# Fitting a helical minibinder to a cold shock domain

How do you grip a protein surface where exposed aromatic and aliphatic side chains lie among lysines, arginines and acids? A binder has to cover the greasy parts without leaving charged groups buried and unpaired. That is the problem posed by this site, formed by strands and loops of a cold shock domain-containing protein from Lachnospiraceae.

The target sequence is: MSSLMDEYLSQDREWGVITRFDTTKGYGFIKSKKDGASYFVHKSQCRSGCPEYGYLVEFSVGINKKTGKEQAENIIVIETPPYRKRYR

The starting binder, 90 residues long, is: SEREEYFRMFDYYLRQIRLLRAILKLLEEEGSEESEELQEMIRELIRIYFNIGMYYFELLEEEDEEEEEEEERIMEEAAEIYEGDEEENQ

Backbone model:
């Protein structure tokens, strides 16, 4: 508990938007608000709900152990507009 | 640059949402019926600010062929790694 909290506090956190997510396969992309880069996200890194297109999330960048590439890690959902994404 | 300005505007509105959500959480934890109308006003502000923030985000999200190609490569790799015994749709 405290060691996991310490890890979160020591990490650089970013906010971003889920731009793609295949709910059947369980992975997609987050576009970072910091620099606009897209980061791979797998559902195993989601801490507070199932990610979907348009979700605003907080995350950190780490290395995927299976691919060796950067990915979004420890994803926390900040805001969810599931039905009313961009009504006029 | 214009893109840096759009990132700053996007960041600004997301920070406002963070503050509004903190206030809303406190009001919800209090559970007062007197604050229900205020809570609804705050939820509506969050929706408005989210839409404004997304407007700037979409200005940043011009199609980038290189980014799309890289994402497709990553999706293909992920299919092989995470779906070893599953088949793709026809």
């Amino acid at each position: 508990m405290s060691s996991l909290m310490d890890e979160y506090l020591s990490q650089d956190r970013e906010w971003g938007v889920i731009t793609r997510f295949d709910t059947t396969k369980g992975y997609g992309f987050i576009k970072s608000k910091k620099d606009g880069a897209s980061y791979f996200v797998h559902k195993s890194q989601c801490r507070s709900g199932c990610p979907e297109y348009g979700y605003l999330v907080e995350f950190s960048v780490g290395i995927n152990k299976k691919t060796g590439k950067e990915q979004a890690e420890n994803i926390i959902v900040i805001e969810t507009p599931p039905y009313r994404k961009r009504y006029r | 640059s214009e893109r840096e300005e759009y990132f700053r505007m996007f960041d600004y509105y997301l920070r406002q949402i963070r503050l509004l959500r903190a206030i809303l959480k406190l009001l919800e934890e209090e559970g007062s019926e007197e604050s229900e109308e205020l809570q609804e006003m705050i939820r509506e502000l969050i929706r408005i600010y989210f839409n404004i923030g997304m407007y700037y985000f979409e200005l940043l999200e011009e199609e980038d062929e290189e980014e799309e190609e890289e994402e497709e490569r990553i999706m293909e790799e992920a299919a092989e790694i995470y779906e070893g015994d599953e088949e793709e749709n026809q």

All structures and outcomes here come from computer prediction, and none has been tested experimentally. Every substitution is in the binder, and each variant is built on, and compared with, the running best. That is initially the starting design, which the model cannot place on the target with confidence.

## 1. Glu83→Phe

Assume Glu83→Phe is introduced in helix 3. Is binding predicted to drop? No, it is predicted to stay level. Neither version docks convincingly, so there are no reliable contacts to compare, and the starting design stays.

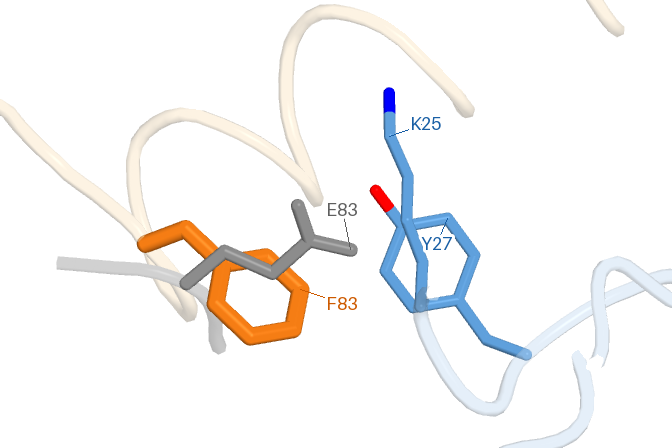
Glu83→Phe near target Tyr27 and Lys25, with the old side chain gray, the new one orange and target residues blue. Here and below, any dashes link polar atoms that lie close in one sampled model; some don't hold up in repeat predictions, and the text doesn't count them.

## 2. Arg18→Met/Phe50→His

Is Arg18→Met/Phe50→His harmful or helpful? Helpful, the prediction says, and it becomes the running best. A credible pose appears, with Met18 in helix 1 lying against target Trp15 and Lys33. His50 in helix 2 rests on target Glu79, Thr80 and Pro81 and hydrogen-bonds to the backbone of Gly54, which a phenylalanine side chain cannot do. Methionine may also suit a lysine neighbour better than arginine does. Either substitution, or both, could be responsible.

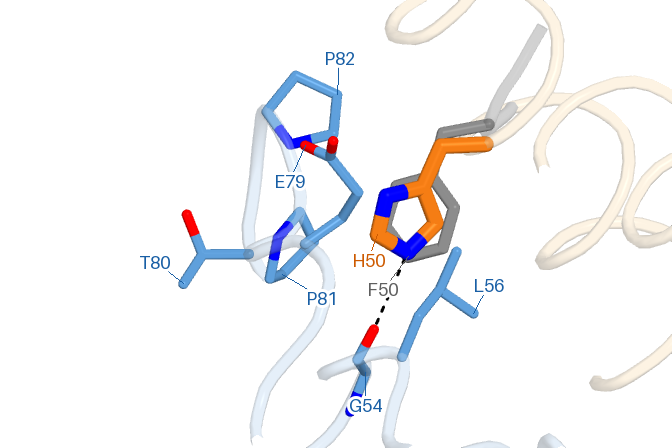
Phe50→His beside target Gly54, Glu79, Thr80 and Pro81.

## 3. Leu45→Asn/Ile74→Gly

Is Leu45→Asn/Ile74→Gly worth synthesizing for tighter binding? Probably not; predicted binding looks unchanged, so it is set aside. Position 45 in helix 2 has no lasting contact either way. In helix 3, Ile74 covers target Phe29 and Phe40, whereas glycine only grazes Phe29. New binder contacts with target Thr19 and Lys25 may compensate.

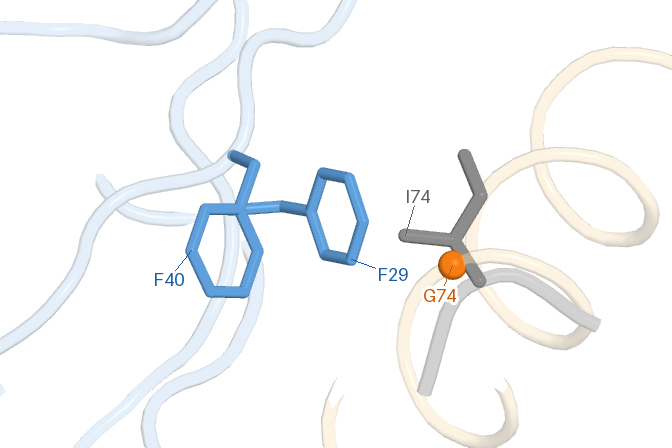
Ile74→Gly opposite target Phe29 and Phe40.

## 4. Glu61→Lys/Glu71→Arg

Up, down or flat: predicted binding after Glu61→Lys/Glu71→Arg? Down, and the pair is discarded. Glu61 in helix 2 forms a salt bridge with target Lys31, and Glu71 in helix 3 forms one with target Arg20 while hydrogen-bonding to Ser38. The replacements lose these links, and binder Glu67 also lets go of Lys31. Facing a basic patch with more positive charge is the likely cost.

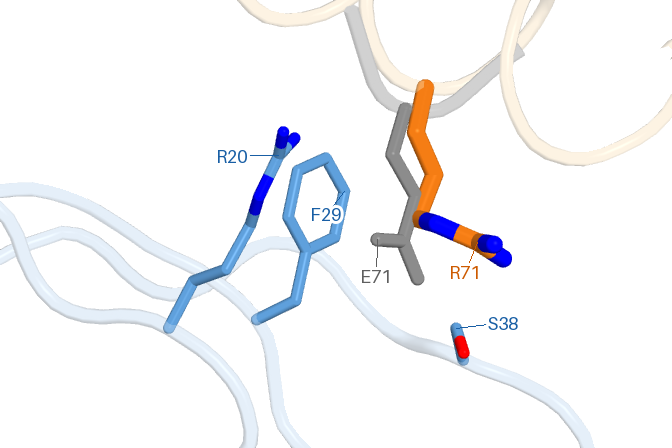
Glu71→Arg near target Arg20, Phe29 and Ser38.

## 5. Asp11→Asn/Tyr82→Glu

Suppose we make Asp11→Asn/Tyr82→Glu. Should binding fall? No, it is expected to hold steady, and the running best stands. In helix 1, position 11 trades a salt bridge with target Lys33 for a hydrogen bond to its backbone. Tyr82 in helix 3 touches target Tyr27, Phe40, His42, Asn64 and Lys66; glutamate manages only a hydrogen bond to His42. The contacts do not explain why this costs so little.

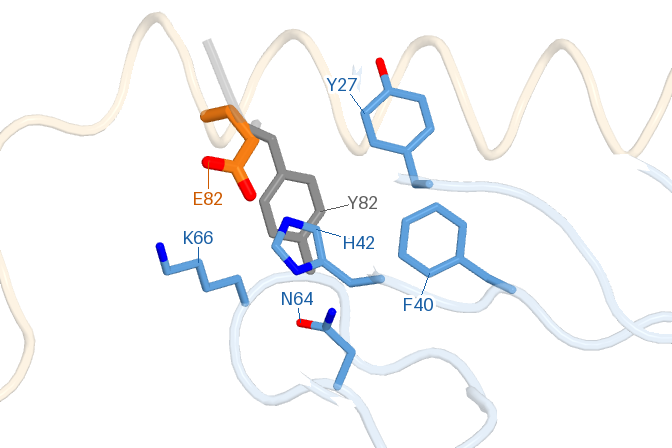
Tyr82→Glu among target Tyr27, Phe40, His42, Asn64 and Lys66.

## 6. Glu86→Ile/Glu88→Ala

Does Glu86→Ile/Glu88→Ala hurt or help? Neither, by the prediction, so it is not kept. Position 86, late in helix 3, gives up its contact with target Lys25, while position 88 in the tail is unengaged throughout. Both seem peripheral.

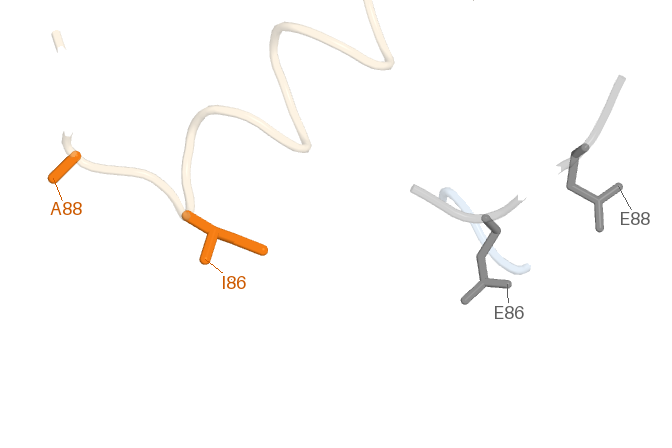
Glu86→Ile/Glu88→Ala, with the old binder laid onto the new pose and no target residue near enough to draw.

## 7. Ala79→Tyr/Gln90→Ala

Would Ala79→Tyr/Gln90→Ala be worth making for a tighter grip? Probably not; modelled binding is about the same, and it is passed over. Position 79 in helix 3 hydrogen-bonds to target Tyr27 through its backbone, a link that survives the swap. The new ring reaches target Lys25 to no evident benefit, and terminal position 90 stays free.

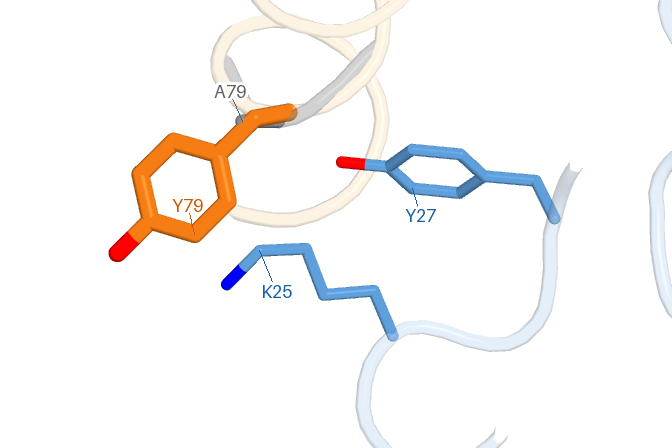
Ala79→Tyr beside target Lys25 and Tyr27.

## 8. Phe10→Met/Asp11→Gln

Does predicted binding rise, fall or stay flat with Phe10→Met/Asp11→Gln? It stays flat, and neither is adopted. In helix 1, Phe10 leans on target Val17 and Lys33, while methionine merely brushes Ser32 and Lys33. Gln11 exchanges the salt bridge for hydrogen bonds to the backbone of target Lys33 and Lys34. Again, a neutral amide seems adequate here.

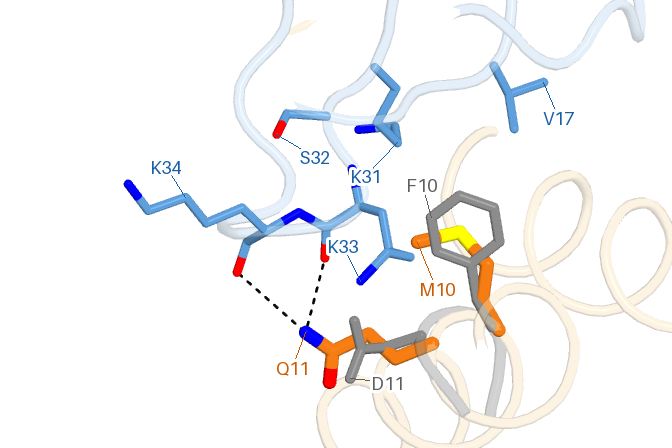
Phe10→Met/Asp11→Gln near target Val17, Ser32, Lys33 and Lys34.

## 9. Arg15→His/Glu58→Asp

Assume Arg15→His/Glu58→Asp is introduced. Is a drop predicted? No, nor a gain, so the running best stays. Arg15 in helix 1 holds a positive charge near target Lys33; histidine eases that but hardly makes contact. In helix 2, the shorter Asp58 keeps a hydrogen bond to target Tyr53 but loses the salt bridge to target Arg88. The effects may be small, or may cancel.

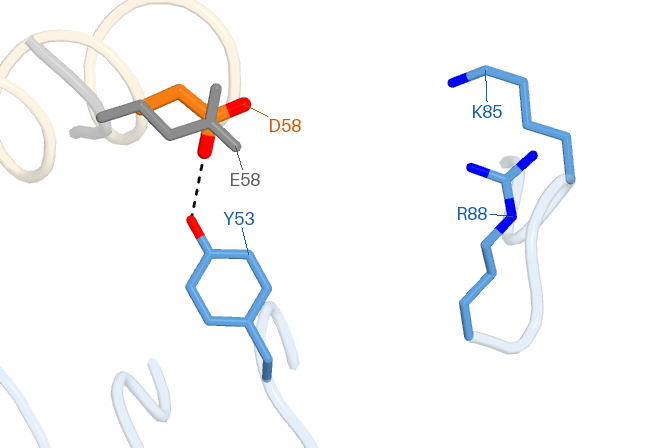
Glu58→Asp near target Tyr53, Lys85 and Arg88.

## 10. Glu72→Asp

Is Glu72→Asp harmful or helpful? Neither, according to the model, and it is left out. Both acids reach target Arg20 from helix 3, so the shorter side chain apparently suffices.

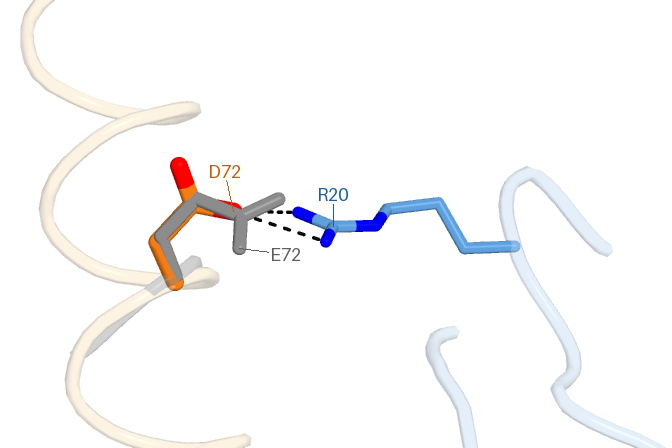
Glu72→Asp beside target Arg20.

## 11. Leu14→Trp/Met54→Gln

If tighter binding is the goal, does Leu14→Trp/Met54→Gln merit synthesis? No, it is predicted to bind far worse and is rejected. Leu14 in helix 1 nestles against target Lys33 and Leu56, and Met54 in helix 2 against target Val17, Tyr53 and Gly54. The variant has no trustworthy pose at all. Tryptophan may be too bulky, glutamine too polar for this greasy patch, or both.

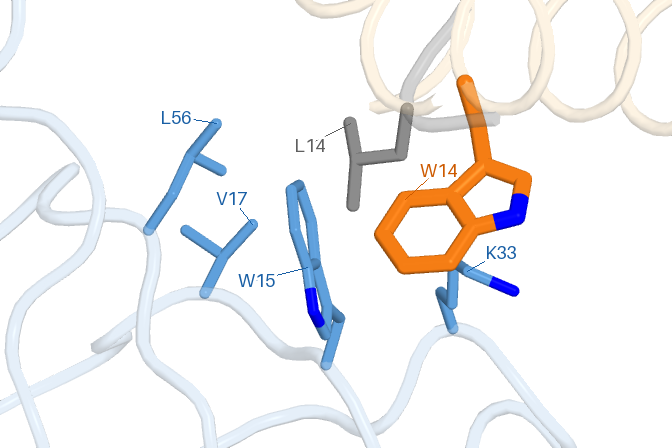
Leu14→Trp near target Trp15, Val17, Lys33 and Leu56, with the variant laid onto the earlier design's pose.

## 12. Arg21→Lys/Gln90→Leu

Up, down or flat after Arg21→Lys/Gln90→Leu? Flat, in the prediction, so it goes no further. In helix 1, lysine preserves arginine's salt bridge to target Glu79 and its contact with Ile78, though not the hydrogen bond to Ile78's backbone. Binder Glu61 also loses its salt bridge, without evident penalty. Position 90 remains free.

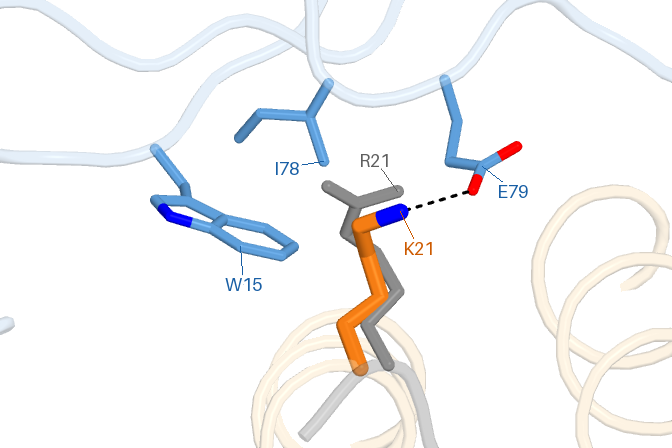
Arg21→Lys near target Trp15, Ile78 and Glu79.

## 13. Arg15→Asp/Glu67→Gln

Suppose Arg15→Asp/Glu67→Gln is introduced. Is binding expected to drop? No, it is predicted to rise, making this the running best. Asp15 turns a repulsion from target Lys33 into a salt bridge. Gln67 in helix 3 replaces its salt bridge to target Lys31 with a hydrogen bond and still touches Ser38. The charge reversal is a plausible cause, going further than histidine did, but neither substitution is tested alone.

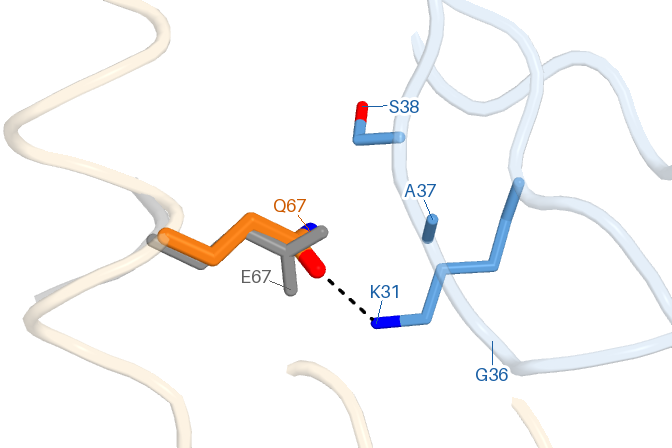
Glu67→Gln near target Lys31 and Ser38.

## 14. His50→Ser/Glu61→Lys

Does His50→Ser/Glu61→Lys help or harm? It harms predicted binding and is dropped. Serine loses histidine's hydrogen bond to target Gly54 and its contacts with Leu56, Thr80 and Pro81, just skimming Glu79. Lys61 again forfeits the salt bridge to target Lys31. Both variants carrying Lys61 fare worse, but each has a second suspect.

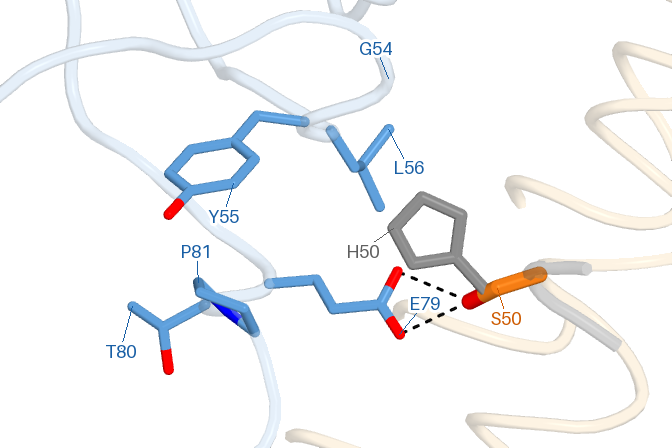
His50→Ser near target Gly54, Leu56, Glu79, Thr80 and Pro81.

## 15. Phe57→Arg/Tyr82→Lys

Is Phe57→Arg/Tyr82→Lys worth making for tighter binding? No, the model expects weaker binding, so it is abandoned. Phe57 in helix 2 sits over target Val17, Thr19 and Lys31; arginine loses Thr19 and brings positive charge close to Lys31, whose salt bridge with binder Glu61 disappears. Lys82 swaps tyrosine's many contacts for a hydrogen bond to the backbone of target Lys25. Since glutamate was tolerated at 82, added positive charge seems a likelier culprit than losing that ring.

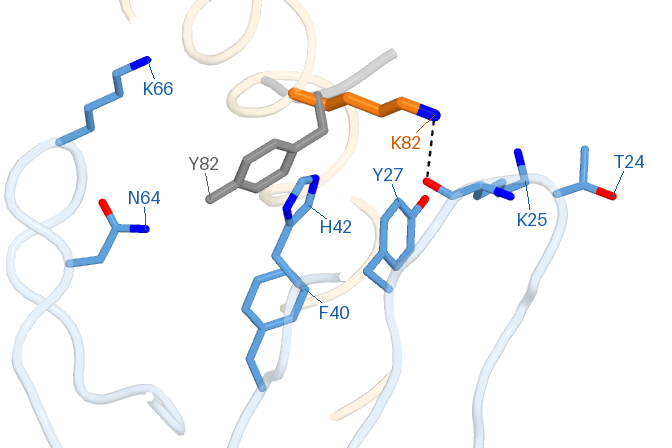
Tyr82→Lys near target Lys25, Tyr27, Phe40, His42 and Lys66.

## 16. Phe57→Leu

Which way does predicted binding go after Phe57→Leu? Up, by a large margin, and this becomes the running best. Leucine touches the same target residues, Val17, Thr19 and Lys31, while binder His50 loses touch with target Leu56. These contacts do not explain the gain, although a smaller hydrophobic side chain may let the helix settle more comfortably.

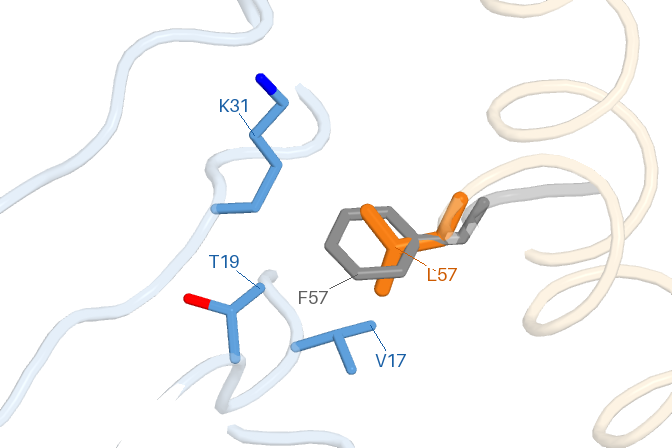
Phe57→Leu against target Val17, Thr19 and Lys31.

## 17. Phe7→Leu/Glu72→Asp

Assume Phe7→Leu/Glu72→Asp is introduced. Does predicted binding fall? No, it stays level, and the running best is retained. Phe7 in helix 1 spans target Lys33, Asp35 and Gly36; leucine reaches only Asp35. Glu72 is unengaged in the running best, but Asp72 pairs with target Arg20, and binder Asp64 pairs with target Lys31. Gains and losses may balance.

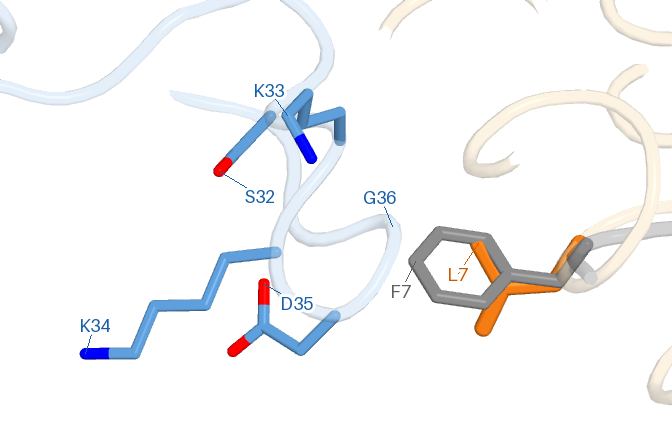
Phe7→Leu near target Lys33, Asp35 and Gly36.

## What this target wants

The best design overall carries Arg15→Asp/Arg18→Met/Phe50→His/Phe57→Leu/Glu67→Gln. It docks confidently and is predicted to bind far better than the start.

Its sequence is: SEREEYFRMFDYYLDQIMLLRAILKLLEEEGSEESEELQEMIRELIRIYHNIGMYYLELLEEEDEEQEEEEERIMEEAAEIYEGDEEENQ

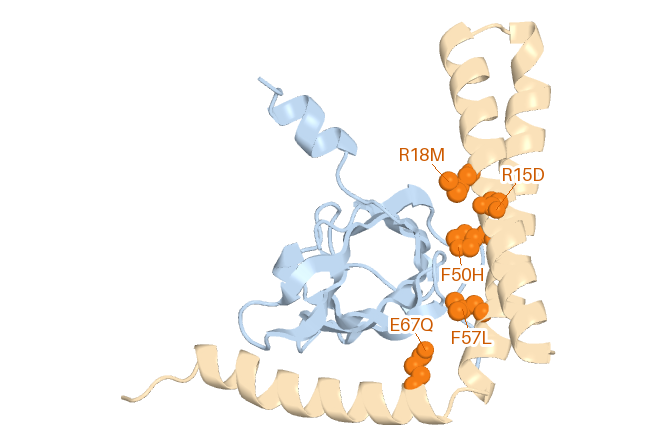
The final complex, with the target pale blue, the binder pale orange and side chains that differ from the start as orange spheres.

The predictions favor a hydrophobic centre, with binder Leu14, Met18, Met54 and Leu57 covering target Trp15, Val17, Tyr53 and Leu56. Leucine at 57 is the only gain traced to a single substitution. Beside this centre, they favor histidine at 50, which can both pack and hydrogen-bond to the target backbone.

Around the rim, they favor acidic or neutral polar side chains facing the target's bases: binder positions 11 and 15 toward Lys33, 61 and 67 toward Lys31, and 71 toward Arg20. Binder position 21 suits a positive charge, facing target Glu79. Helix 3 covers target Tyr27, Phe29 and Phe40, yet tolerates some substitutions at 74 and 82, and the binder's tail appears to matter little.

Judging from paired substitutions, the predictions argue against extra bulk at 14 together with polarity at 54, against shrinking His50, and against positive charge near target Arg20, Lys31 and Lys33.